# Editing a minibinder against a Deinococcus antitoxin-domain protein

The target was an antitoxin Xre/MbcA/ParS toxin-binding domain-containing protein from an unclassified Deinococcus, possibly just one domain of the full protein.

Target sequence: MPADPNPQPNPDLVNTLPVVVHLLDAQQITTEQQATLLGLPIRIVTRARHGHLPDRLEPDQIVRMSWAVHLHVNLHRLYAEPVADTWMTRPNGRHPFDGQPPLHYVLEHGIPGLMAVNNLLLSDLADYPTTTLAERTAAATFTLTINADLTAWNQPTAKPHTDT

The site was mainly helical, running along target residues 13–23 and 62–81 and extending toward L122. The binder had 81 residues, arranged as an N-terminal loop and two helices.

Starting binder: DDEPFRKRRRRSSGDDGNTFEGKLRRALEALEDKIEILAKPVKKVAKETDDDKTEEEYQQIHENLVLLFLLFLLQYFFFLN

Backbone model:
Amino acid sequence: MPADPNPQPNPDLVNTLPVVVHLLDAQQITTEQQATLLGLPIRIVTRARHGHLPDRLEPDQIVRMSWAVHLHVNLHRLYAEPVADTWMTRPNGRHPFDGQPPLHYVLEHGIPGLMAVNNLLLSDLADYPTTTLAERTAAATFTLTINADLTAWNQPTAKPHTDT
Amino acid sequence: DDEPFRKRRRRSSGDDGNTFEGKLRRALEALEDKIEILAKPVKKVAKETDDDKTEEEYQQIHENLVLLFLLFLLQYFFFLN
């Protein structure tokens, strides 16, 4: 048996994926939408729902899973379960959703979208000091920078926009 | 029709309004509530999934879910000032 208690990165977070999929299922987020949200192939989401794990997850996917867990916690601290589990899919007039479900915003913007929604929910939680939009934007940018650094271990940095 | 009353939340009392130690203590006390919120879906998956996973495996999953939650908790401390 290896004597080193921590010889590699943290691949063991993979076993949380079935629970994360369950959290998203409870919010009525479809398998295709979960795949986009988590940055995973649809097949991996479907298999995870049945308890079958992928060999590993990329750092970007772990980050997305973490924000999905934060989303669950923040919603369930704000709302009773029926509302907490419908909030993401219900049309929402608040900026930046503009009448679309918050889920739509997350699917369009990826990790920055996840961060923005979570920061909005934290602002709604009255127990924390409120922050300005500028402060929340700065925090989201800081987290995006960390995510970009994590992604850079697998890809070149400073990649220019190639899609629109 | 999405304007239900929010759940009532208790704020920590005491002398912790502006000290770093007080904010940290409140965050740690609130962490127990957040861990409990995360324990519930793990128990549901364990009950609803007829798999071969042991109790020890589900305990590990719960611990890993907490770690996953904690991964970016530090950035939220900037919002507690």

All structures and binding effects described here were computed, and none was measured in a laboratory. Each step applied two edits to the template, meaning the best design up to that point.

## 1. R9H and L38E

Binder R9, in the loop, formed a salt bridge with target D127 and lay near target R77. Binder L38, in helix 1, packed against target V69 and V73. The binder carrying R9H and L38E was predicted to underperform the template by a wide margin. It had no reliable pose. Burying a carboxylate against valines was probably costly, although losing the arginine may also have mattered.

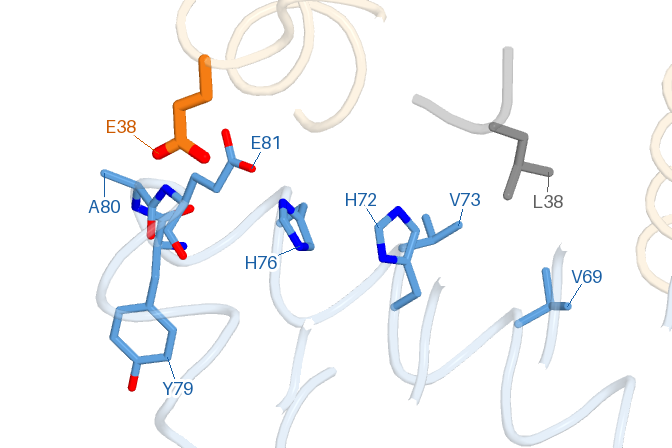
L38E overlaid on the template's pose near target V69, H72 and V73, with the old side chain gray, the new one orange and target residues blue. Dashes in these pictures mark polar contacts in a single prediction; some don't hold up in repeat predictions, and the text doesn't count them.

## 2. K7W and F69G

Binder K7 lay along target residues 76–80, making backbone hydrogen bonds. Binder F69, in helix 2, rested on target V69, H70 and V73. Predicted affinity with K7W and F69G declined steeply. The pose shifted, W7 found no lasting contact, and G69 kept only a backbone hydrogen bond to target H70. Glycine probably left a cavity and weakened the helix, but the loop's lost contacts could have contributed.

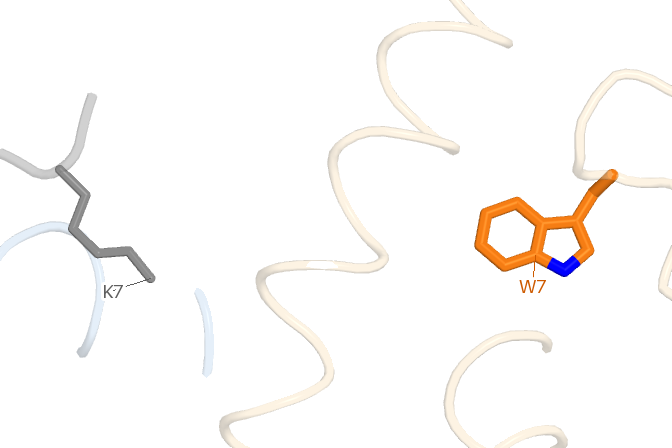
K7W, with the old binder overlaid on the new pose and no target residue near enough to draw.

## 3. V45H and I61Q

Binder V45, in helix 1, touched target V19 and H22, while binder I61, in helix 2, touched target N15. The V45H/I61Q variant was modelled as a severely compromised binder. In a shifted pose, H45 also reached target P18, and Q61 touched target V19 and hydrogen-bonded to the backbone of target N15. These additions may not have repaid the cost of crowding polar groups around that valine.

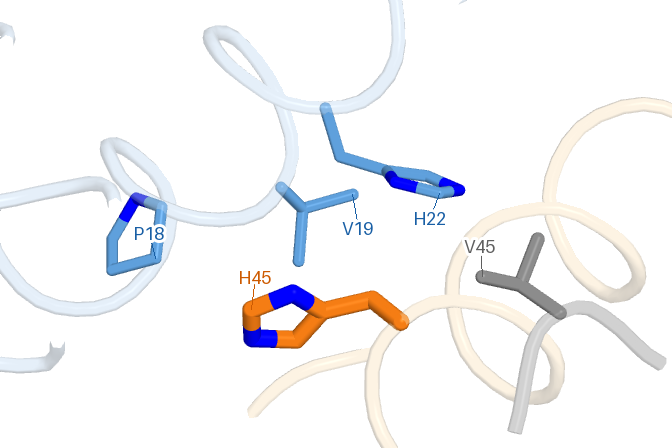
V45H beside target P18, V19 and H22, with the old binder overlaid on the new pose.

## 4. K53T and L68H

Binder K53 only grazed target G51. Binder L68, in helix 2, nestled among target L13, M65, S66 and V69. With K53T and L68H, predicted binding fell far short of the template's. T53 made no stable contact. H68 kept the leucine's neighbours and hydrogen-bonded to target T16 and S66, but the pose moved and binder F69 left target V69. A polar ring probably fitted this largely hydrophobic pocket poorly.

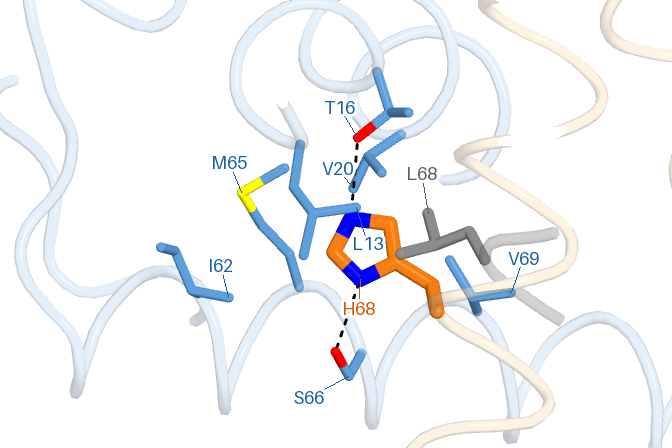
L68H among target L13, T16, M65, S66 and V69.

## 5. I61L and F79L

Binder I61 packed against target N15, whereas binder F79, near the end of helix 2, had no lasting contact. Computed affinity declined with I61L and F79L. The pose shifted and L61 spread onto target T16 and V19, while L79 stayed free. The contacts did not explain the loss, though isoleucine's branched shape may have suited position 61 better.

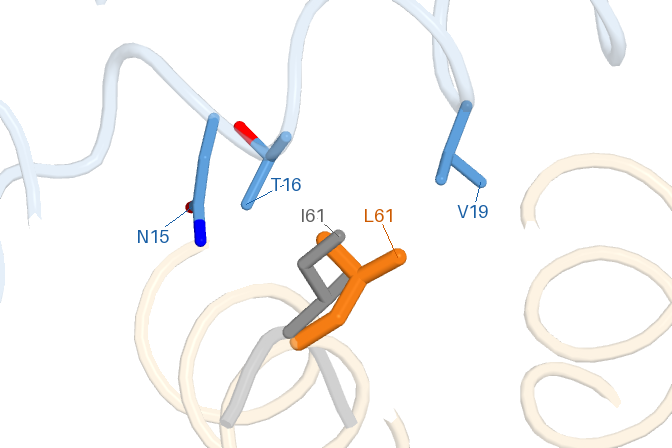
I61L beside target N15, T16 and V19, with the old binder overlaid on the new pose.

## 6. D2Y and F79H

Neither binder D2, in the loop, nor binder F79 touched the target consistently. The D2Y/F79H variant was predicted to be about equivalent to the template, and was not adopted. Both new residues also stayed free. As the pose shifted, binder R6 lost its packing on target L78 and Y79 and its salt bridge to target D124, suggesting that these contacts contributed little.

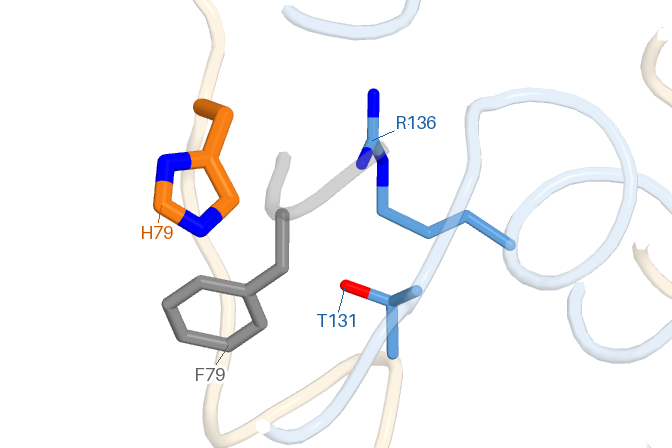
F79H near target T131 and R136, with the old binder overlaid on the new pose.

## 7. R9M and I61Y

Binder R9 paired with target D127, and binder I61 lay against target N15. The design carrying R9M and I61Y was predicted to bind much less well than the template. No dependable pose emerged. Methionine could not form the salt bridge, and tyrosine may have been too bulky at position 61; either could have been responsible.

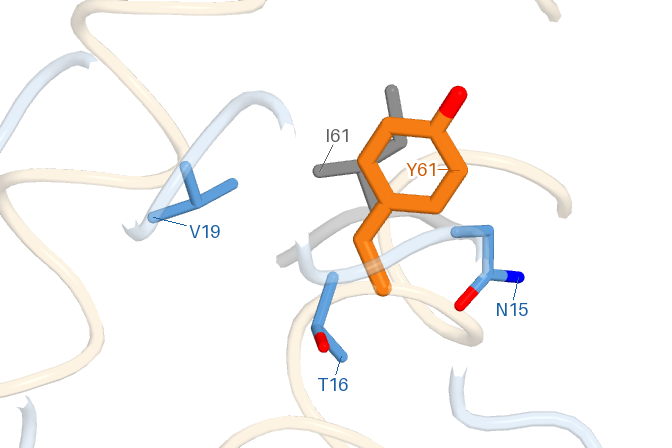
I61Y beside target N15, T16 and V19.

## 8. R9K and L68S

These edits replaced binder R9, the partner of target D127, and binder L68, in the pocket by target L13 and M65. Predicted affinity with R9K and L68S dropped sharply. The complex could not be modelled with confidence. Lysine preserved the charge, whereas serine would have left the pocket mostly empty, making L68S the likelier cause. However, every variant at position 9 lost its pose, so a need for arginine remained possible.

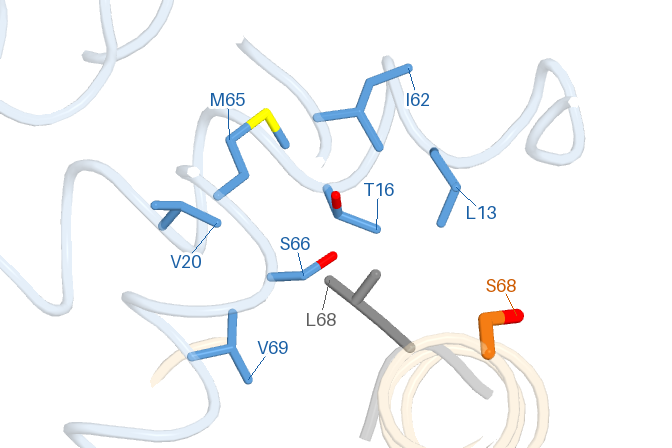
L68S among target L13, T16, M65, S66 and V69.

## 9. I61K and L65T

Binder I61 and L65, a turn apart on helix 2, covered target N15, T16 and V19 between them. The I61K/L65T variant behaved in the model as a much weaker binder. Its placement was uncertain. A charge next to a shorter, more polar side chain probably spoiled the hydrophobic face presented to this target helix.

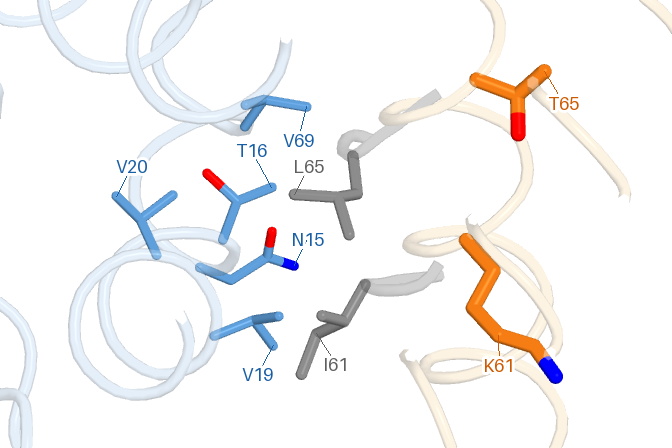
L65T and I61K overlaid on the template's pose near target N15, T16 and V19.

## 10. L68V and L80R

Binder L68 contacted target L13, M65, S66 and V69, and binder L80, at the end of helix 2, touched target Y128. With L68V and L80R, the binder was predicted to underperform the template. In the shifted pose, V68 stayed in the pocket but no longer reached target V69, and R80 had no steady partner. Valine's greasy character may explain why this loss was milder than with histidine or serine, although the accompanying edits differed.

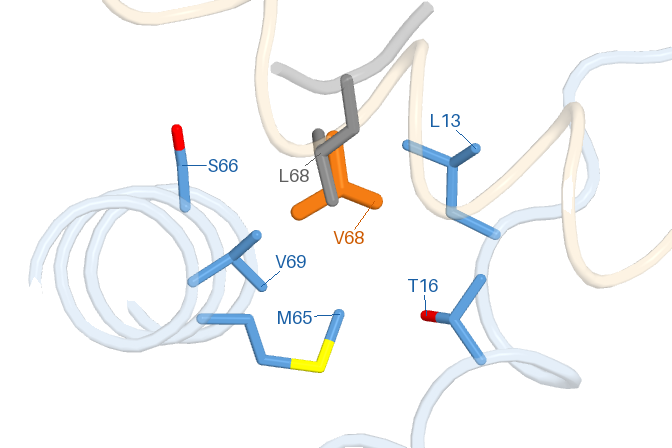
L68V among target L13, M65, S66 and V69, with the old binder overlaid on the new pose.

## 11. P41N and F72Q

Binder P41, within helix 1, touched target L23. Binder F72, in helix 2, lay on target V63, S66 and W67. Computed affinity fell with P41N and F72Q. The pose moved, N41 hydrogen-bonded to target H72, and Q72 hydrogen-bonded to target W67 but lost target V63. The new polar bonds probably could not replace the phenyl ring's packing, though neither edit was tested alone.

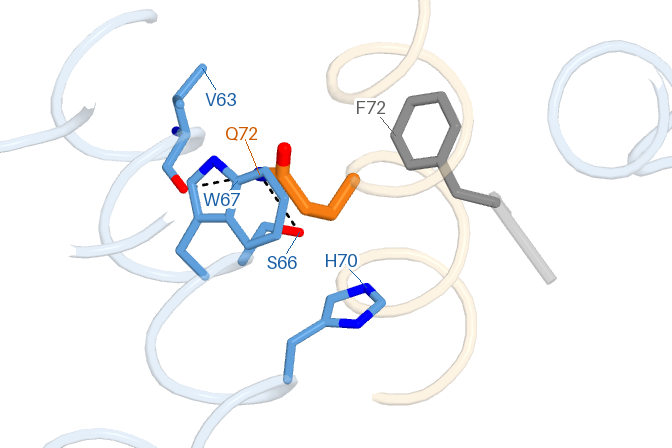
F72Q beside target V63, S66, W67 and H70, with the old binder overlaid on the new pose.

## 12. L38Y and L65V

Binder L38 covered target V69 and V73, and binder L65 covered target T16 and V19. The L38Y/L65V variant was predicted to be a badly compromised binder. It settled into no trustworthy pose. Tyrosine may have been too large and valine too short, suggesting that shape mattered here as well as hydrophobicity.

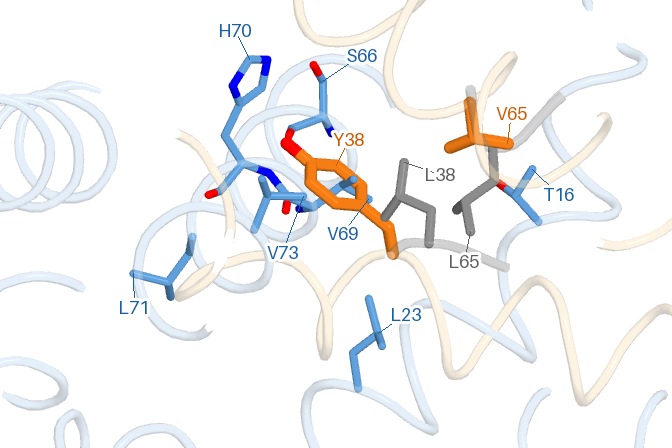
L65V and L38Y overlaid on the template's pose near target T16, L23, V69 and V73.

## 13. F5Y and P41A

Binder F5, in the loop, had no consistent contact, and binder P41 rested against target L23. The binder carrying F5Y and P41A was predicted to outperform the template, and became the new template. Y5 stayed free, and A41 only brushed target L23 and H72. The pose shifted, binder K44 gained a salt bridge to target E81, and binder R6 lost contacts.

Replacing proline may have allowed a more regular helix 1. The same salt bridge had appeared with P41N in step 11, where F72Q might have masked a benefit. Even so, a role for F5Y could not be excluded.

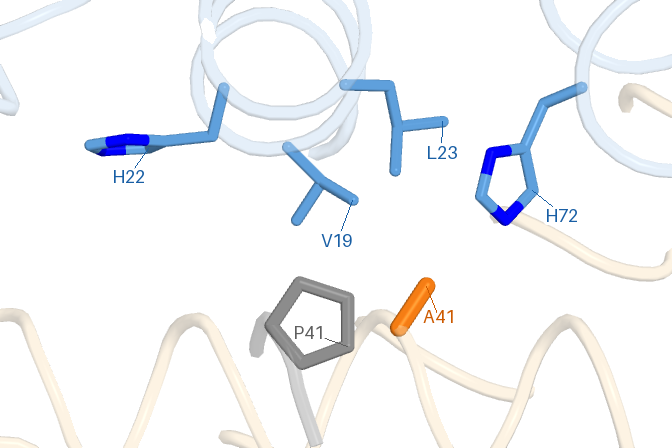
P41A near target V19, H22, L23 and H72.

## 14. R8Q and Y76F

Binder R8, in the loop, had no stable partner. Binder Y76, in helix 2, packed against target W67, H70 and L122. Predicted affinity with R8Q and Y76F showed no real departure from the template, which was retained. Neither new residue held a steady contact, suggesting that the tyrosine's packing was not essential in this design.

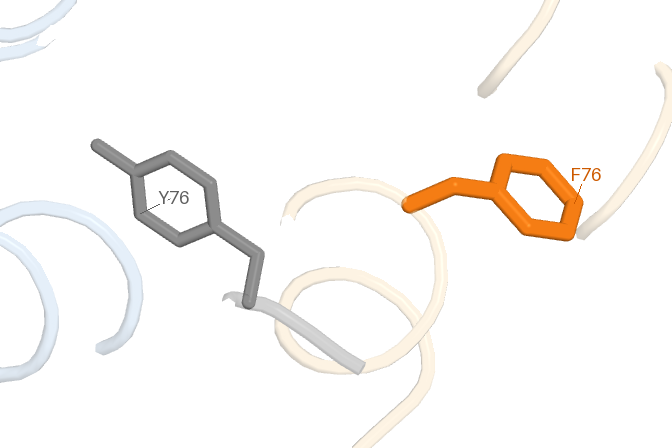
Y76F, with the old binder overlaid on the new pose and no target residue within drawing range.

## 15. D33R and N64S

Binder D33, in helix 1, formed a salt bridge with target R77. Binder N64, in helix 2, hydrogen-bonded to target N15 and the backbone of target D12. The D33R/N64S variant was modelled as roughly equivalent to the template, and was not kept. The pose shifted, R33 sat near the like charge of target R77, and S64 kept only the bond to target N15. These polar contacts seemed forgiving, perhaps because water could replace the lost partners.

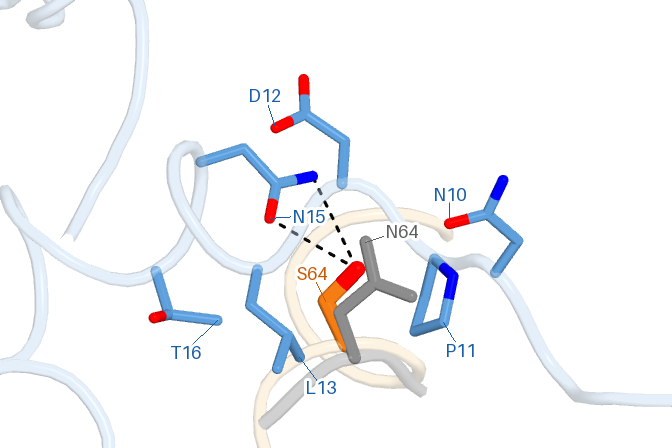
N64S near target D12, L13, N15 and T16.

## 16. D1S and F69Q

Binder D1 had no lasting contact, while binder F69 packed against target V69, H70 and V73. With D1S and F69Q, the design was predicted to bind less well than the template. S1 stayed free, and Q69 hydrogen-bonded to target H70 but lost both valines. In the shifted pose, binder L68 also left target M65, and binder Y76 left target W67. As with glycine in step 2, losing the ring probably loosened the seating of helix 2.

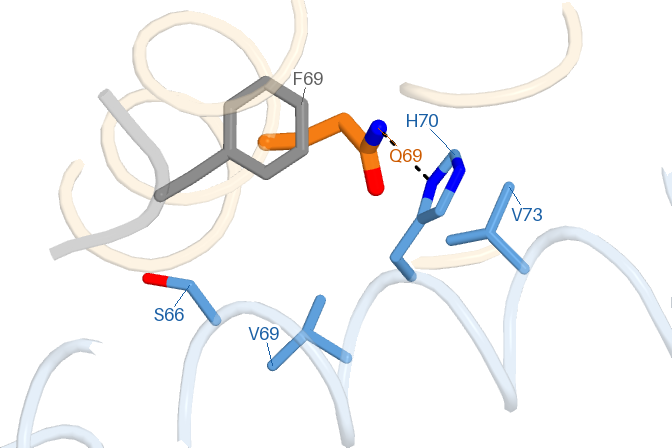
F69Q beside target S66, V69, H70 and V73.

## 17. D33Q and L65Y

Binder D33 paired with target R77, and binder L65 sat on target T16 and V19. Computed affinity declined steeply with D33Q and L65Y. No convincing pose was found. Since even a charge reversal at position 33 had been tolerated in step 15, L65Y was the likelier cause. Together with the threonine and valine variants, it suggested a space closely fitted to leucine.

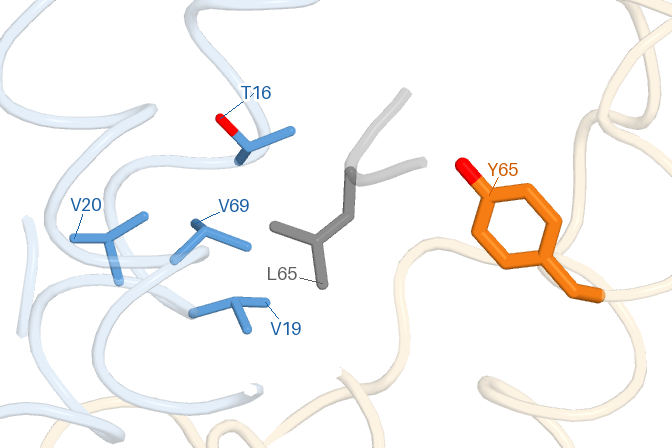
L65Y overlaid on the template's pose near target T16, V19, V20 and V69.

## 18. D1N and K34A

Binder D1 made no steady contact. Binder K34, in helix 1, packed against target V73 and R77, bringing its positive charge close to the arginine's. The D1N/K34A variant was predicted to be an improved binder, and became the template. N1 stayed free, and A34 touched only target V73. As the pose shifted, binder D33 packed against target R77, and binder L68 gained target T16 and V69. Relief of charge repulsion and crowding plausibly let the helices settle closer, although K34A was not tested alone.

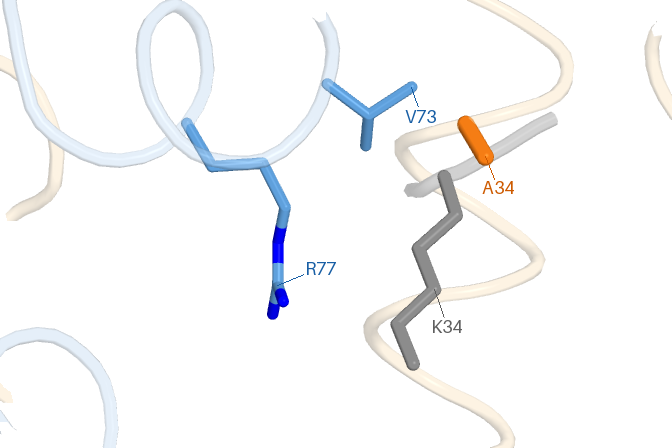
K34A beside target V73 and R77.

## The final design and what the target wants

The best design came from step 18 and carried D1N, F5Y, K34A and P41A. It was predicted to bind far better than the start, with a confidently modelled interface formed by the two helices.

Final binder: NDEPYRKRRRRSSGDDGNTFEGKLRRALEALEDAIEILAKAVKKVAKETDDDKTEEEYQQIHENLVLLFLLFLLQYFFFLN

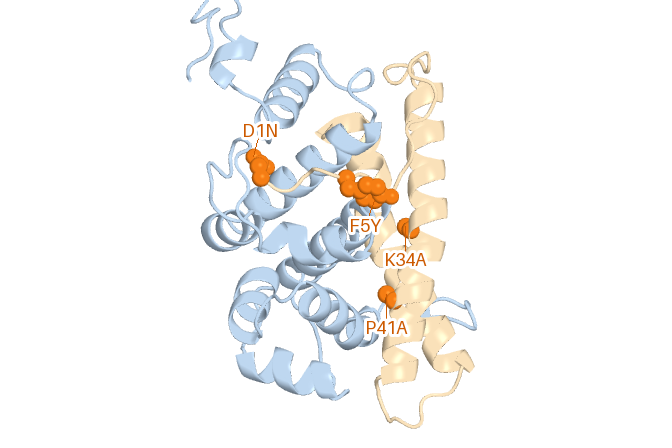
The final complex, with the target pale blue, the binder pale orange and side chains that differ from the start as orange spheres.

Because edits came in pairs, the preferences at individual positions remained inferences. The predictions favored a closely fitted hydrophobic face on binder helix 2: I61 against target N15, L65 on target T16 and V19, L68 in the pocket by target L13 and M65, F69 over target V69 and V73, and F72 against target V63 and W67. On helix 1, they favored keeping binder L38 on target V69 and V73, and binder V45 on target V19 and H22.

Around that core, the predictions favored alanine over lysine at binder position 34, near target R77, and alanine over proline at 41. Binder D33 and K44 offered complementary charges to target R77 and E81, although D33, like binder N64 and Y76, appeared replaceable. The binder's loop made no steady contact in the final model, but no variant showed that its R9 could safely be changed.

The changes to avoid, according to the predictions, were polar or charged residues in the hydrophobic core, even when they added hydrogen bonds, and swaps that made its side chains smaller, bulkier or differently branched.